Client: The target is the bacterial cell division protein ZapA: MPVARVEITINHRKYPVVCDDGQEGRVQELANFVDNRAQQISNAAPGSSDAIVMALTTLMVADELFEQKRQASAKNGDATPTAANDDLTDQAVEAVEYLTRRVAAIADSMEAP

The starting nanobody, numbered sequentially along its chain, is: QVQLQESGGGLVQAGGSLRLSCAASGSTSGIGYMGWYRQAPGKEREQVAGINSDGGTNYADSVKGRFTISRDNDTVYLQMNSLKPEDTAVYYCAAWQRSAEDYYKYFKYWGQGTQVTVSS

Modelled complex:
Amino acid sequence: MPVARVEITINHRKYPVVCDDGQEGRVQELANFVDNRAQQISNAAPGSSDAIVMALTTLMVADELFEQKRQASAKNGDATPTAANDDLTDQAVEAVEYLTRRVAAIADSMEAP
Amino acid sequence: QVQLQESGGGLVQAGGSLRLSCAASGSTSGIGYMGWYRQAPGKEREQVAGINSDGGTNYADSVKGRFTISRDNDTVYLQMNSLKPEDTAVYYCAAWQRSAEDYYKYFKYWGQGTQVTVSS
């Protein structure tokens, strides 16, 4: 199977990725989507490590996926209002606050001898 | 069944500016990512910039801060400022279209290219 090499950028870091030939555009498209959210989270939480930023970005993307699935289901019945899914900045702040508490708790447990 | 047409290339002095355009025509439904690539003589084609249909962008380090990609539907633009002789190349537009029949299959299209020459 022919492969292609693509360099993606997420939160100012470059990553080499190998994909099937012809998939370069899809990989770049996904990377730009993720990078947009990672930059918003990084701006909302200056000084956070790359690992924390990417963890929060992953949760934000997963939340968007679950919300889209909920909205798709709601089109066939009564919908629960979705208040915060239109403002990525507010989502980034909320995600930073929530995951910062979770990551801090995990870090405390890992420092034990 | 997608055609890409670049325009806006030419000769410019170092420090100058050019704006490239690329219009997609034909059956353009499903085009998600579009981008600009360039190839100098004797070198491999390299990515310059790309843009999603929702506006997310990426840039090569060598052009970041000097070039700006933008998009209006299926027309993509590359504003090139502070041009350097090293930017001399044939610039190609590219587009990826997702197959309506297979979620993981993409069709890749290239334009004919437009020459950009930056004189010192």

Consultant: All structures and binding effects discussed here are inferred by computation rather than observed.

Client: Could you tell me whether the D54Y substitution tends to improve or spoil binding to the target?

Consultant: It is predicted to spoil it badly. The binder's D54, in CDR2, only grazes the target's F33, yet the mutant has no reliable bound pose. So slight a contact does not explain so large a loss. The starting design stays.

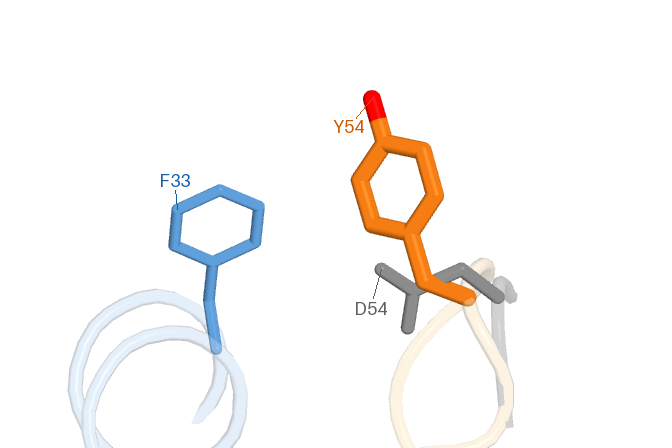
D54Y near target F33, overlaid on the earlier pose, with the old side chain gray, the new one orange and target residues blue. In every panel, a dashed line is a polar contact in that particular model; a bond that most other predictions lack is treated as absent in the text.

Client: Y33R: keep or toss, binding-wise?

Consultant: Toss; predicted binding is far worse. The binder's Y33, in CDR1, rests against G25, Q28 and E29 on a target helix, and with arginine no convincing complex emerges. Glycine has no side chain, so G25 probably leaves a flat patch that suits a ring better than a flexible, charged chain.

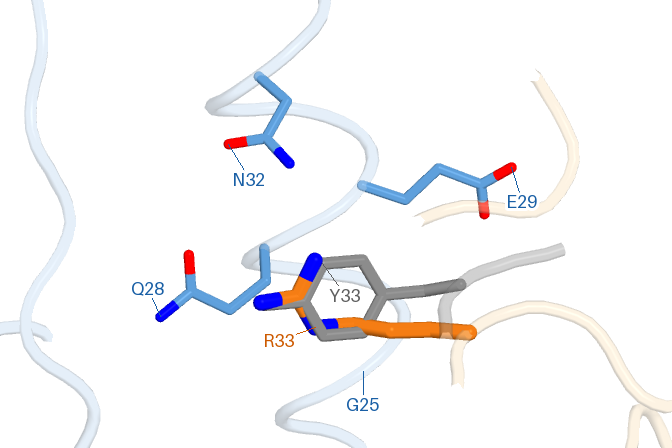
Y33R with target G25, Q28, E29 and N32.

Client: What happens to binding when the binder carries G32W, I51V and D54E?

Consultant: It probably deteriorates sharply. The binder's G32 in CDR1, and I51 and D54 in CDR2, merely brush the target's E29, N32 and F33, respectively. The mutant cannot be placed with confidence. Tryptophan may be too bulky for a glycine's spot, but no single substitution can be blamed.

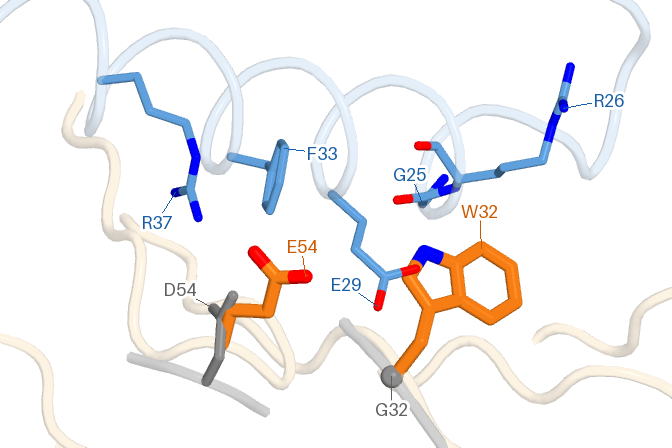
G32W and D54E, overlaid on the earlier pose, near target E29 and F33.

Client: Can Y106D be regarded as beneficial for engagement of the target?

Consultant: Yes, it is predicted to be beneficial. In the binder's CDR3, Y106 lies against the target's R26, whereas aspartate forms a salt bridge with it. The binder's Y103 also gains a backbone hydrogen bond to R26, and its R98 gains a salt bridge to the target's E29, though it comes near the like-charged R26. Pairing that arginine with an acid plausibly helps settle the loop. This mutant becomes the best design so far.

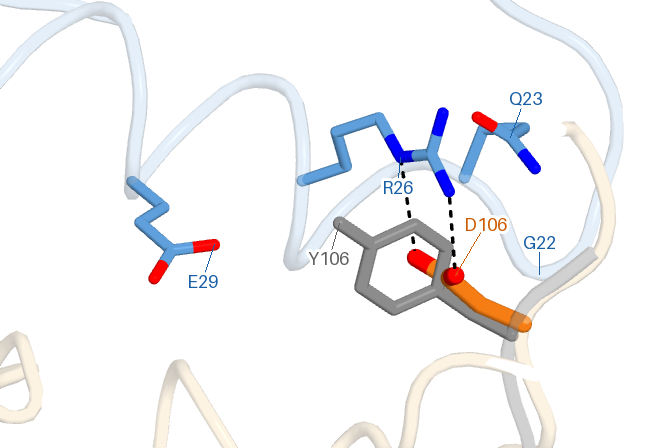
Y106D with target G22, Q23, R26 and E29.

Client: Is binding worse or better with K105R?

Consultant: Neither; it is predicted to be about the same. Lysine and arginine at this CDR3 position both just skim the target's Q23 and R26. The binder's D106 gains close contact with R26, while its Y104 loses a backbone hydrogen bond to Q23 and its K108 loses a salt bridge to the target's D21. These shifts may cancel, and the substitution is not adopted.

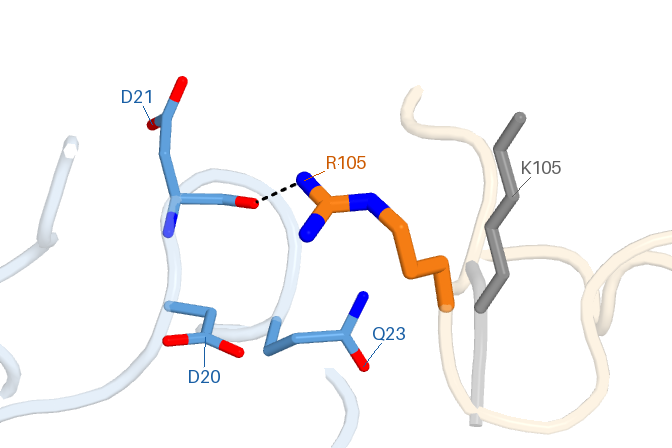
K105R with target D20, D21 and Q23.

Client: Do G32N, Y103R and K108D together tend to improve or spoil binding?

Consultant: They are expected to spoil it severely, leaving no dependable pose. Beforehand, the binder's G32 hardly meets the target's E29, its Y103 backbone bonds to R26, and its K108, in CDR3, forms salt bridges with D21 and E24. Aspartate facing those acids should be repelled, as might arginine near R26, but the effects cannot be separated.

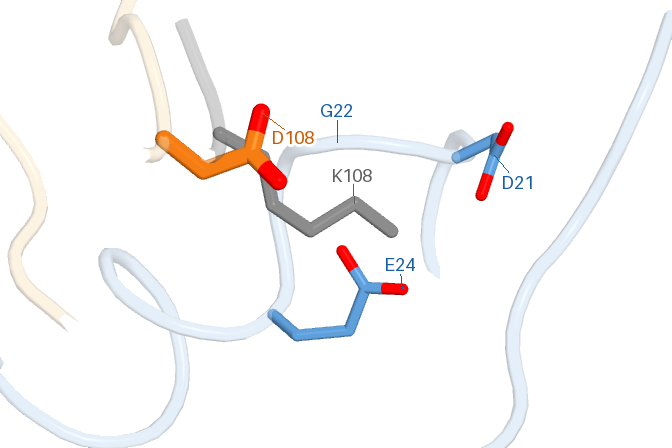
K108D with target D21, G22 and E24.

Client: D106N: keep or toss?

Consultant: Toss; modelled binding worsens. Asparagine is about the size of aspartate but neutral, and it trades the salt bridge with the target's R26 for a hydrogen bond to Q23. Since tyrosine also does worse than aspartate here, the negative charge seems to be what counts.

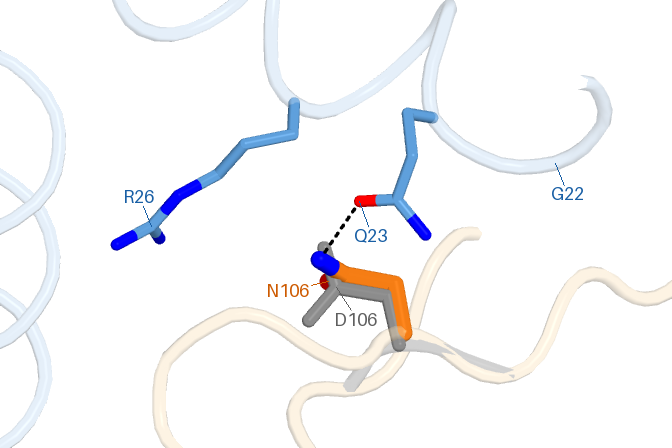
D106N with target G22, Q23 and R26, the old binder overlaid on the new pose.

Client: What happens to binding with Y104F?

Consultant: It probably deteriorates. This CDR3 residue loses its hydroxyl but keeps its backbone hydrogen bond to the target's Q23. Over in CDR2, the binder's N58 loses a hydrogen bond to the target's Q28. That may contribute, but the local contacts do not explain the decline.

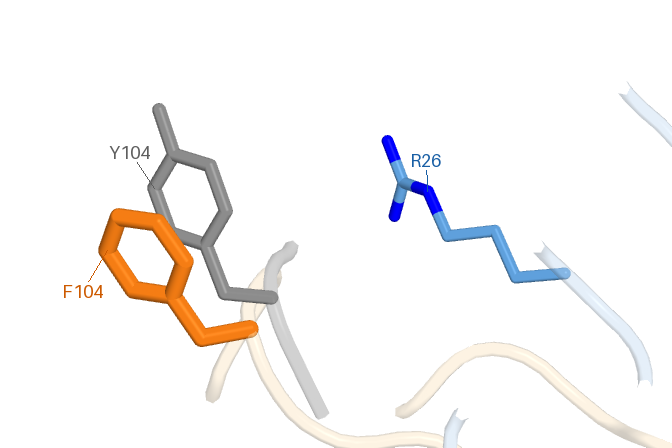
Y104F beside target R26.

Client: Can R98I be regarded as beneficial?

Consultant: No, it is predicted to be detrimental. The binder's R98, in CDR3, pairs with the target's E29 while sitting near the positive R26. Isoleucine removes both the attraction and the repulsion and only grazes R26, and the bond from binder N58 to target Q28 goes too. The arginine apparently gives more than it costs.

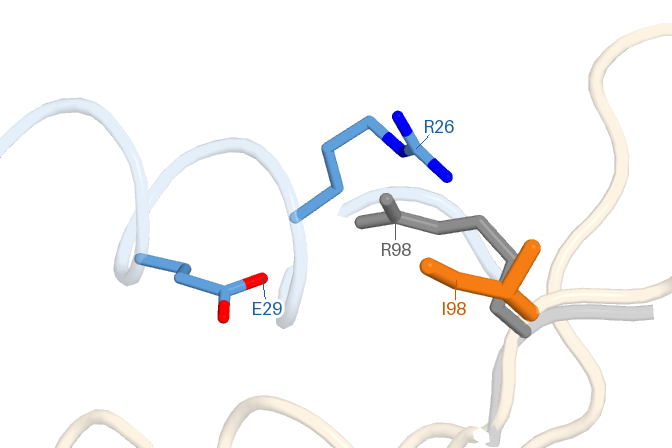
R98I with target R26 and E29.

Client: Is binding worse or better with Y104P?

Consultant: Neither; the prediction is roughly unchanged. Proline lacks a backbone NH and only brushes the target's Q23 and R26. The backbone hydrogen bond to Q23 passes to the binder's D106, which also nestles against R26 but nears the like-charged E29. The links from binder Y103 to target R26 and from binder K108 to target D21 are lost. The loop seems able to compensate, so neither ring nor hydroxyl is indispensable at 104. The best design so far still carries only Y106D.

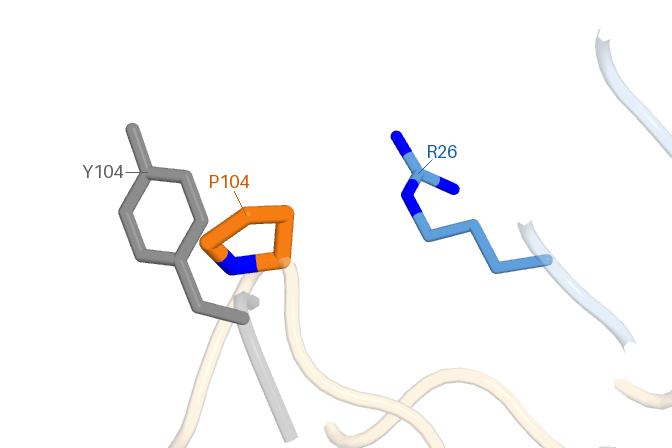
Y104P beside target R26.

Client: With D106 in place, does Y33R tend to improve or spoil binding?

Consultant: It is again predicted to spoil it badly. Tyrosine's fit against the target's G25, Q28 and E29 gives way to no trustworthy pose. The added salt bridge in CDR3 apparently cannot make up for this substitution.

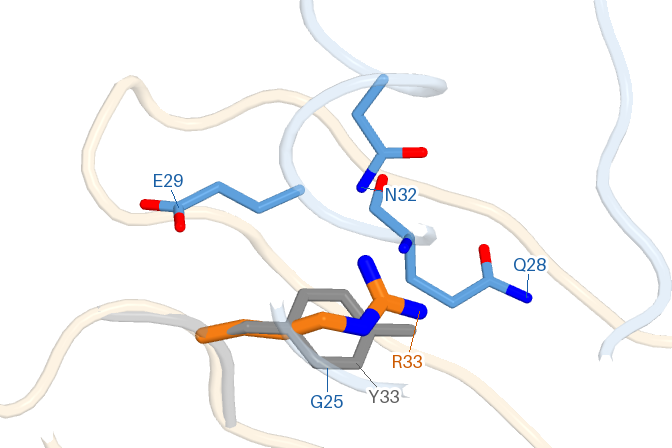
Y33R, overlaid on the earlier pose, with target G25, Q28, E29 and N32.

Client: G56S, K105R and K108R: keep or toss?

Consultant: Keep; predicted binding improves. In CDR2, the binder's G56 has a backbone hydrogen bond to the target's N32, whereas serine leans against that residue. The binder's R105 scarcely reaches Q23. Its R108 preserves the salt bridges to the target's D21 and E24 and rests on G22 instead of E24. The binder's D106 takes over the backbone bond to Q23 from Y104 and fits against R26, though nearer E29.

Arginine's broad charged group may suit the acidic patch, and K105R alone makes little difference, but no substitution can claim the credit. All three join Y106D in the best design so far.

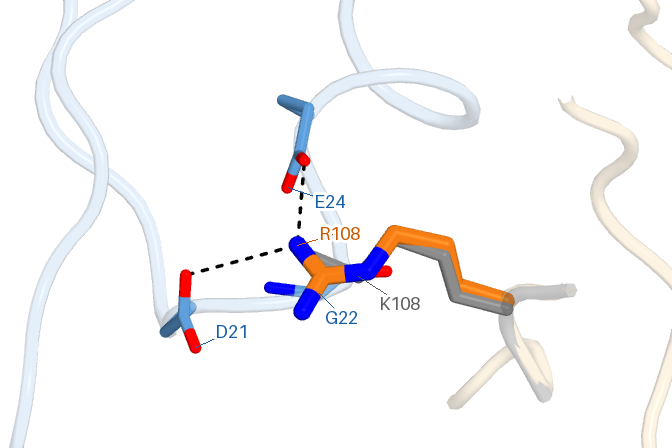
K108R with target D21, G22 and E24, the old binder overlaid on the new pose.

Client: What happens to binding with Y33E?

Consultant: It probably deteriorates a great deal, with no credible pose remaining. Glutamate removes the ring that covers the target's G25, Q28 and E29, and would put an acid near E29. Since arginine fares badly too, the missing ring is a likelier common cause than either charge.

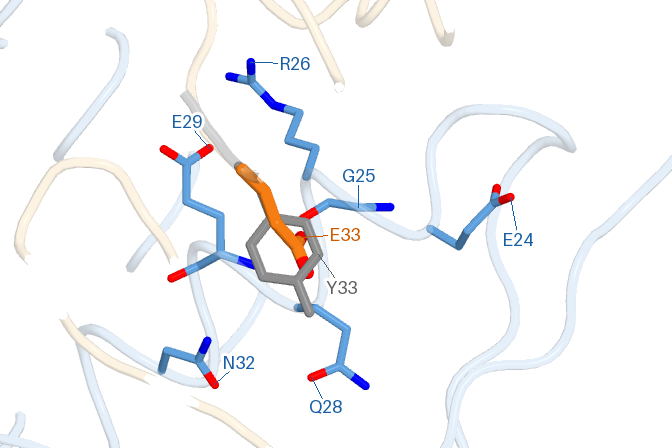
Y33E, overlaid on the earlier pose, with target G25, Q28, E29 and their neighbors.

Client: Can Y33I, N52I and R105S together be regarded as beneficial?

Consultant: No, they are predicted to be highly detrimental, and the mutant finds no reliable placement. The binder's N52, in CDR2, sits against the target's E29 and N32 and hydrogen bonds to the E29 backbone and to N32, which an isoleucine side chain cannot do. The Y33 ring goes as well, while R105 has only a faint contact with target Q23 to lose. The first two are the likelier causes, though neither is isolated.

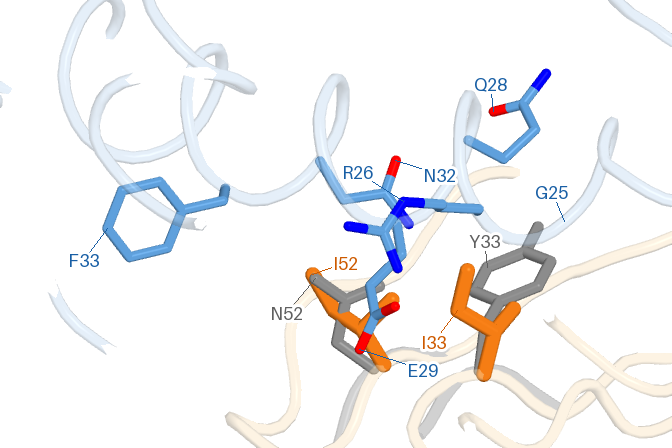
N52I and Y33I, overlaid on the earlier pose, with target G25, Q28, E29 and N32.

Client: Is binding worse or better with D54S, Y104P and R108K?

Consultant: Far worse, by prediction. Serine loses the light touch of D54 on the target's F33, proline skims Q23 and R26 as tyrosine does, and lysine keeps the salt bridges to D21 and E24 while leaning on E24 instead of G22. The binder's D106 gains a backbone bond to target G22, but its W96 loses a bond to G22, its N58 loses one to Q28, and its Y33 slips off E29. Several small shifts may add up, with no clear culprit.

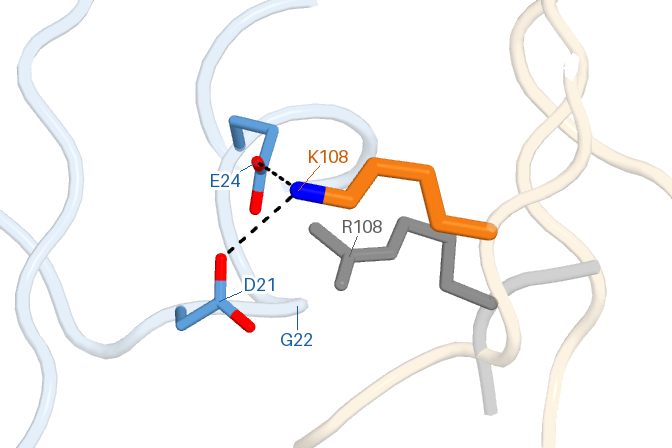
R108K with target D21, G22 and E24.

Client: Does G50T tend to improve or spoil binding?

Consultant: It is expected to spoil it greatly. The binder's G50, in CDR2, has only marginal contact with the target's N32, yet threonine leaves no convincing pose. The contacts do not explain this; perhaps there is no room for a branched side chain.

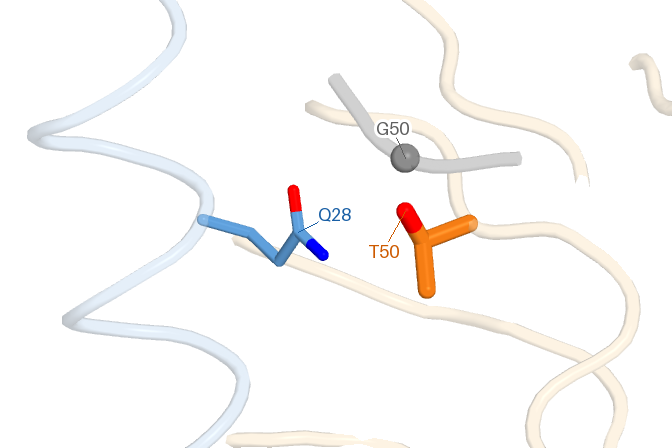
G50T near target Q28.

Client: Y33T, W96Y and Y104K: keep or toss?

Consultant: Toss; computed binding is much worse. Threonine touches the target's G25 and bonds to its backbone, but no longer covers Q28 and E29. In CDR3, W96 lies on the target's E24 and G25 and bonds to the G22 backbone; tyrosine contacts all three and bonds to E24 instead. Lysine at 104 gains a backbone bond to target R26.

The binder's S56 and D106 also gain bonds, to target N32 and R26 respectively, but its N52 loses its hold on N32 and its bond to E29. The new bonds seemingly cannot replace the original fit, though the blame cannot be assigned.

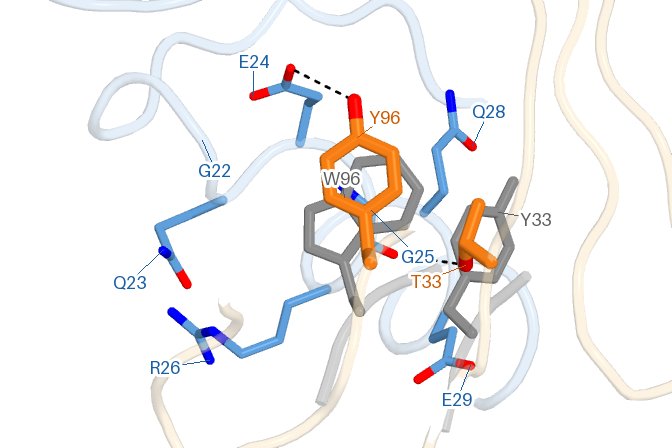
W96Y and Y33T with target G22, E24, G25, Q28 and E29.

Client: What happens to binding with N52G?

Consultant: It probably deteriorates. Glycine gives up asparagine's hydrogen bonds and snug contact with the target's E29 and N32, and just grazes E29. The binder's S53 picks up bonds to E29 and its D106 no longer sits near that acid, but its Y103 loses the backbone bond to target R26. The neighboring serine seems only a partial substitute for the asparagine.

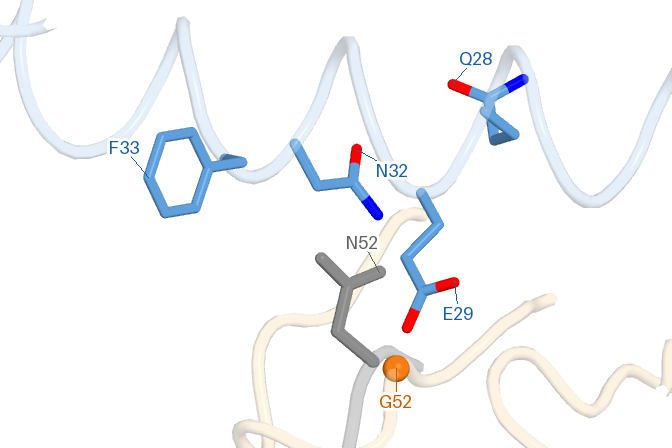
N52G with target Q28, E29, N32 and F33.

Client: Can D54I be regarded as beneficial?

Consultant: No, it is predicted to be very detrimental. Aspartate only brushes the target's F33, but isoleucine, like tyrosine, leaves no dependable pose. The aspartate may support the shape of CDR2 or favor the nearby target R37, although the contacts establish neither.

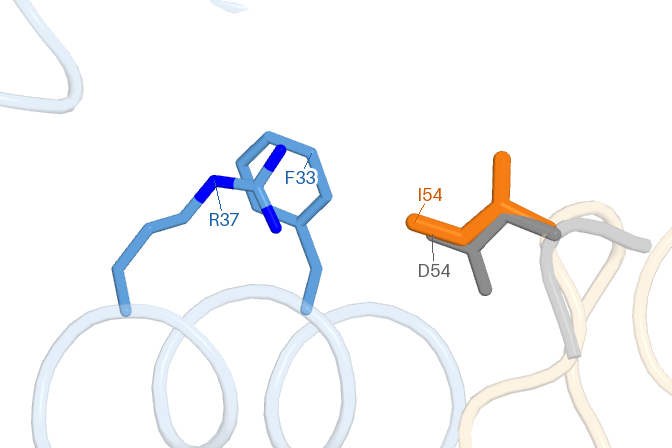
D54I, overlaid on the earlier pose, with target F33 and R37.

Client: Which design is best overall?

Consultant: The one carrying G56S, K105R, Y106D and K108R. It has a confidently modelled interface and is predicted to bind far better than the start.

Its sequence is: QVQLQESGGGLVQAGGSLRLSCAASGSTSGIGYMGWYRQAPGKEREQVAGINSDGSTNYADSVKGRFTISRDNDTVYLQMNSLKPEDTAVYYCAAWQRSAEDYYRDFRYWGQGTQVTVSS

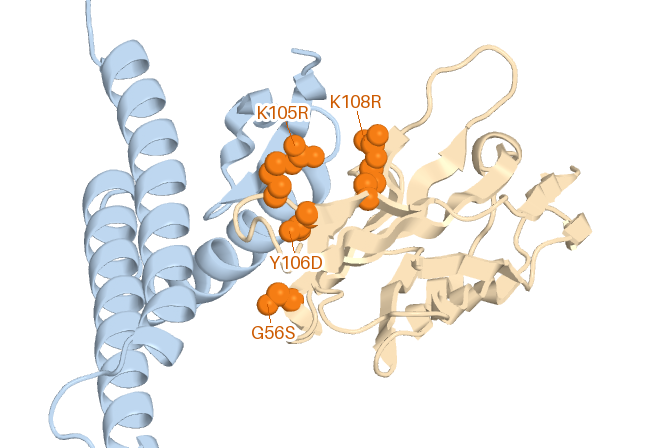
The final complex, with the target pale blue, the binder pale orange and side chains that differ from the start as orange spheres.

Client: What does this target want from a binder?

Consultant: The predictions favor close coverage of its helix from E24 to N32. The binder's Y33 ring lies over G25, Q28 and E29, with W96 against E24 and G25. Asparagines at binder positions 52 and 58 supply hydrogen bonds to the target's Q28, E29 and N32, with S56 alongside.

Around that core, they favor matched charges: aspartate at binder position 106 for the target's R26, and a positive side chain at 108 for D21 and E24. The framework's D61 pairs with the target's K14, though it is never varied. Arginine is preferred to isoleucine at 98, even though its salt bridge to E29 is absent from the final model.

The predictions argue against replacing the binder's Y33, neutralizing D106 or stripping the side chain from N52. Light contact is also no guarantee of freedom: position 105 accepts lysine or arginine, but G50T and every mutant that alters D54 are predicted to bind far worse.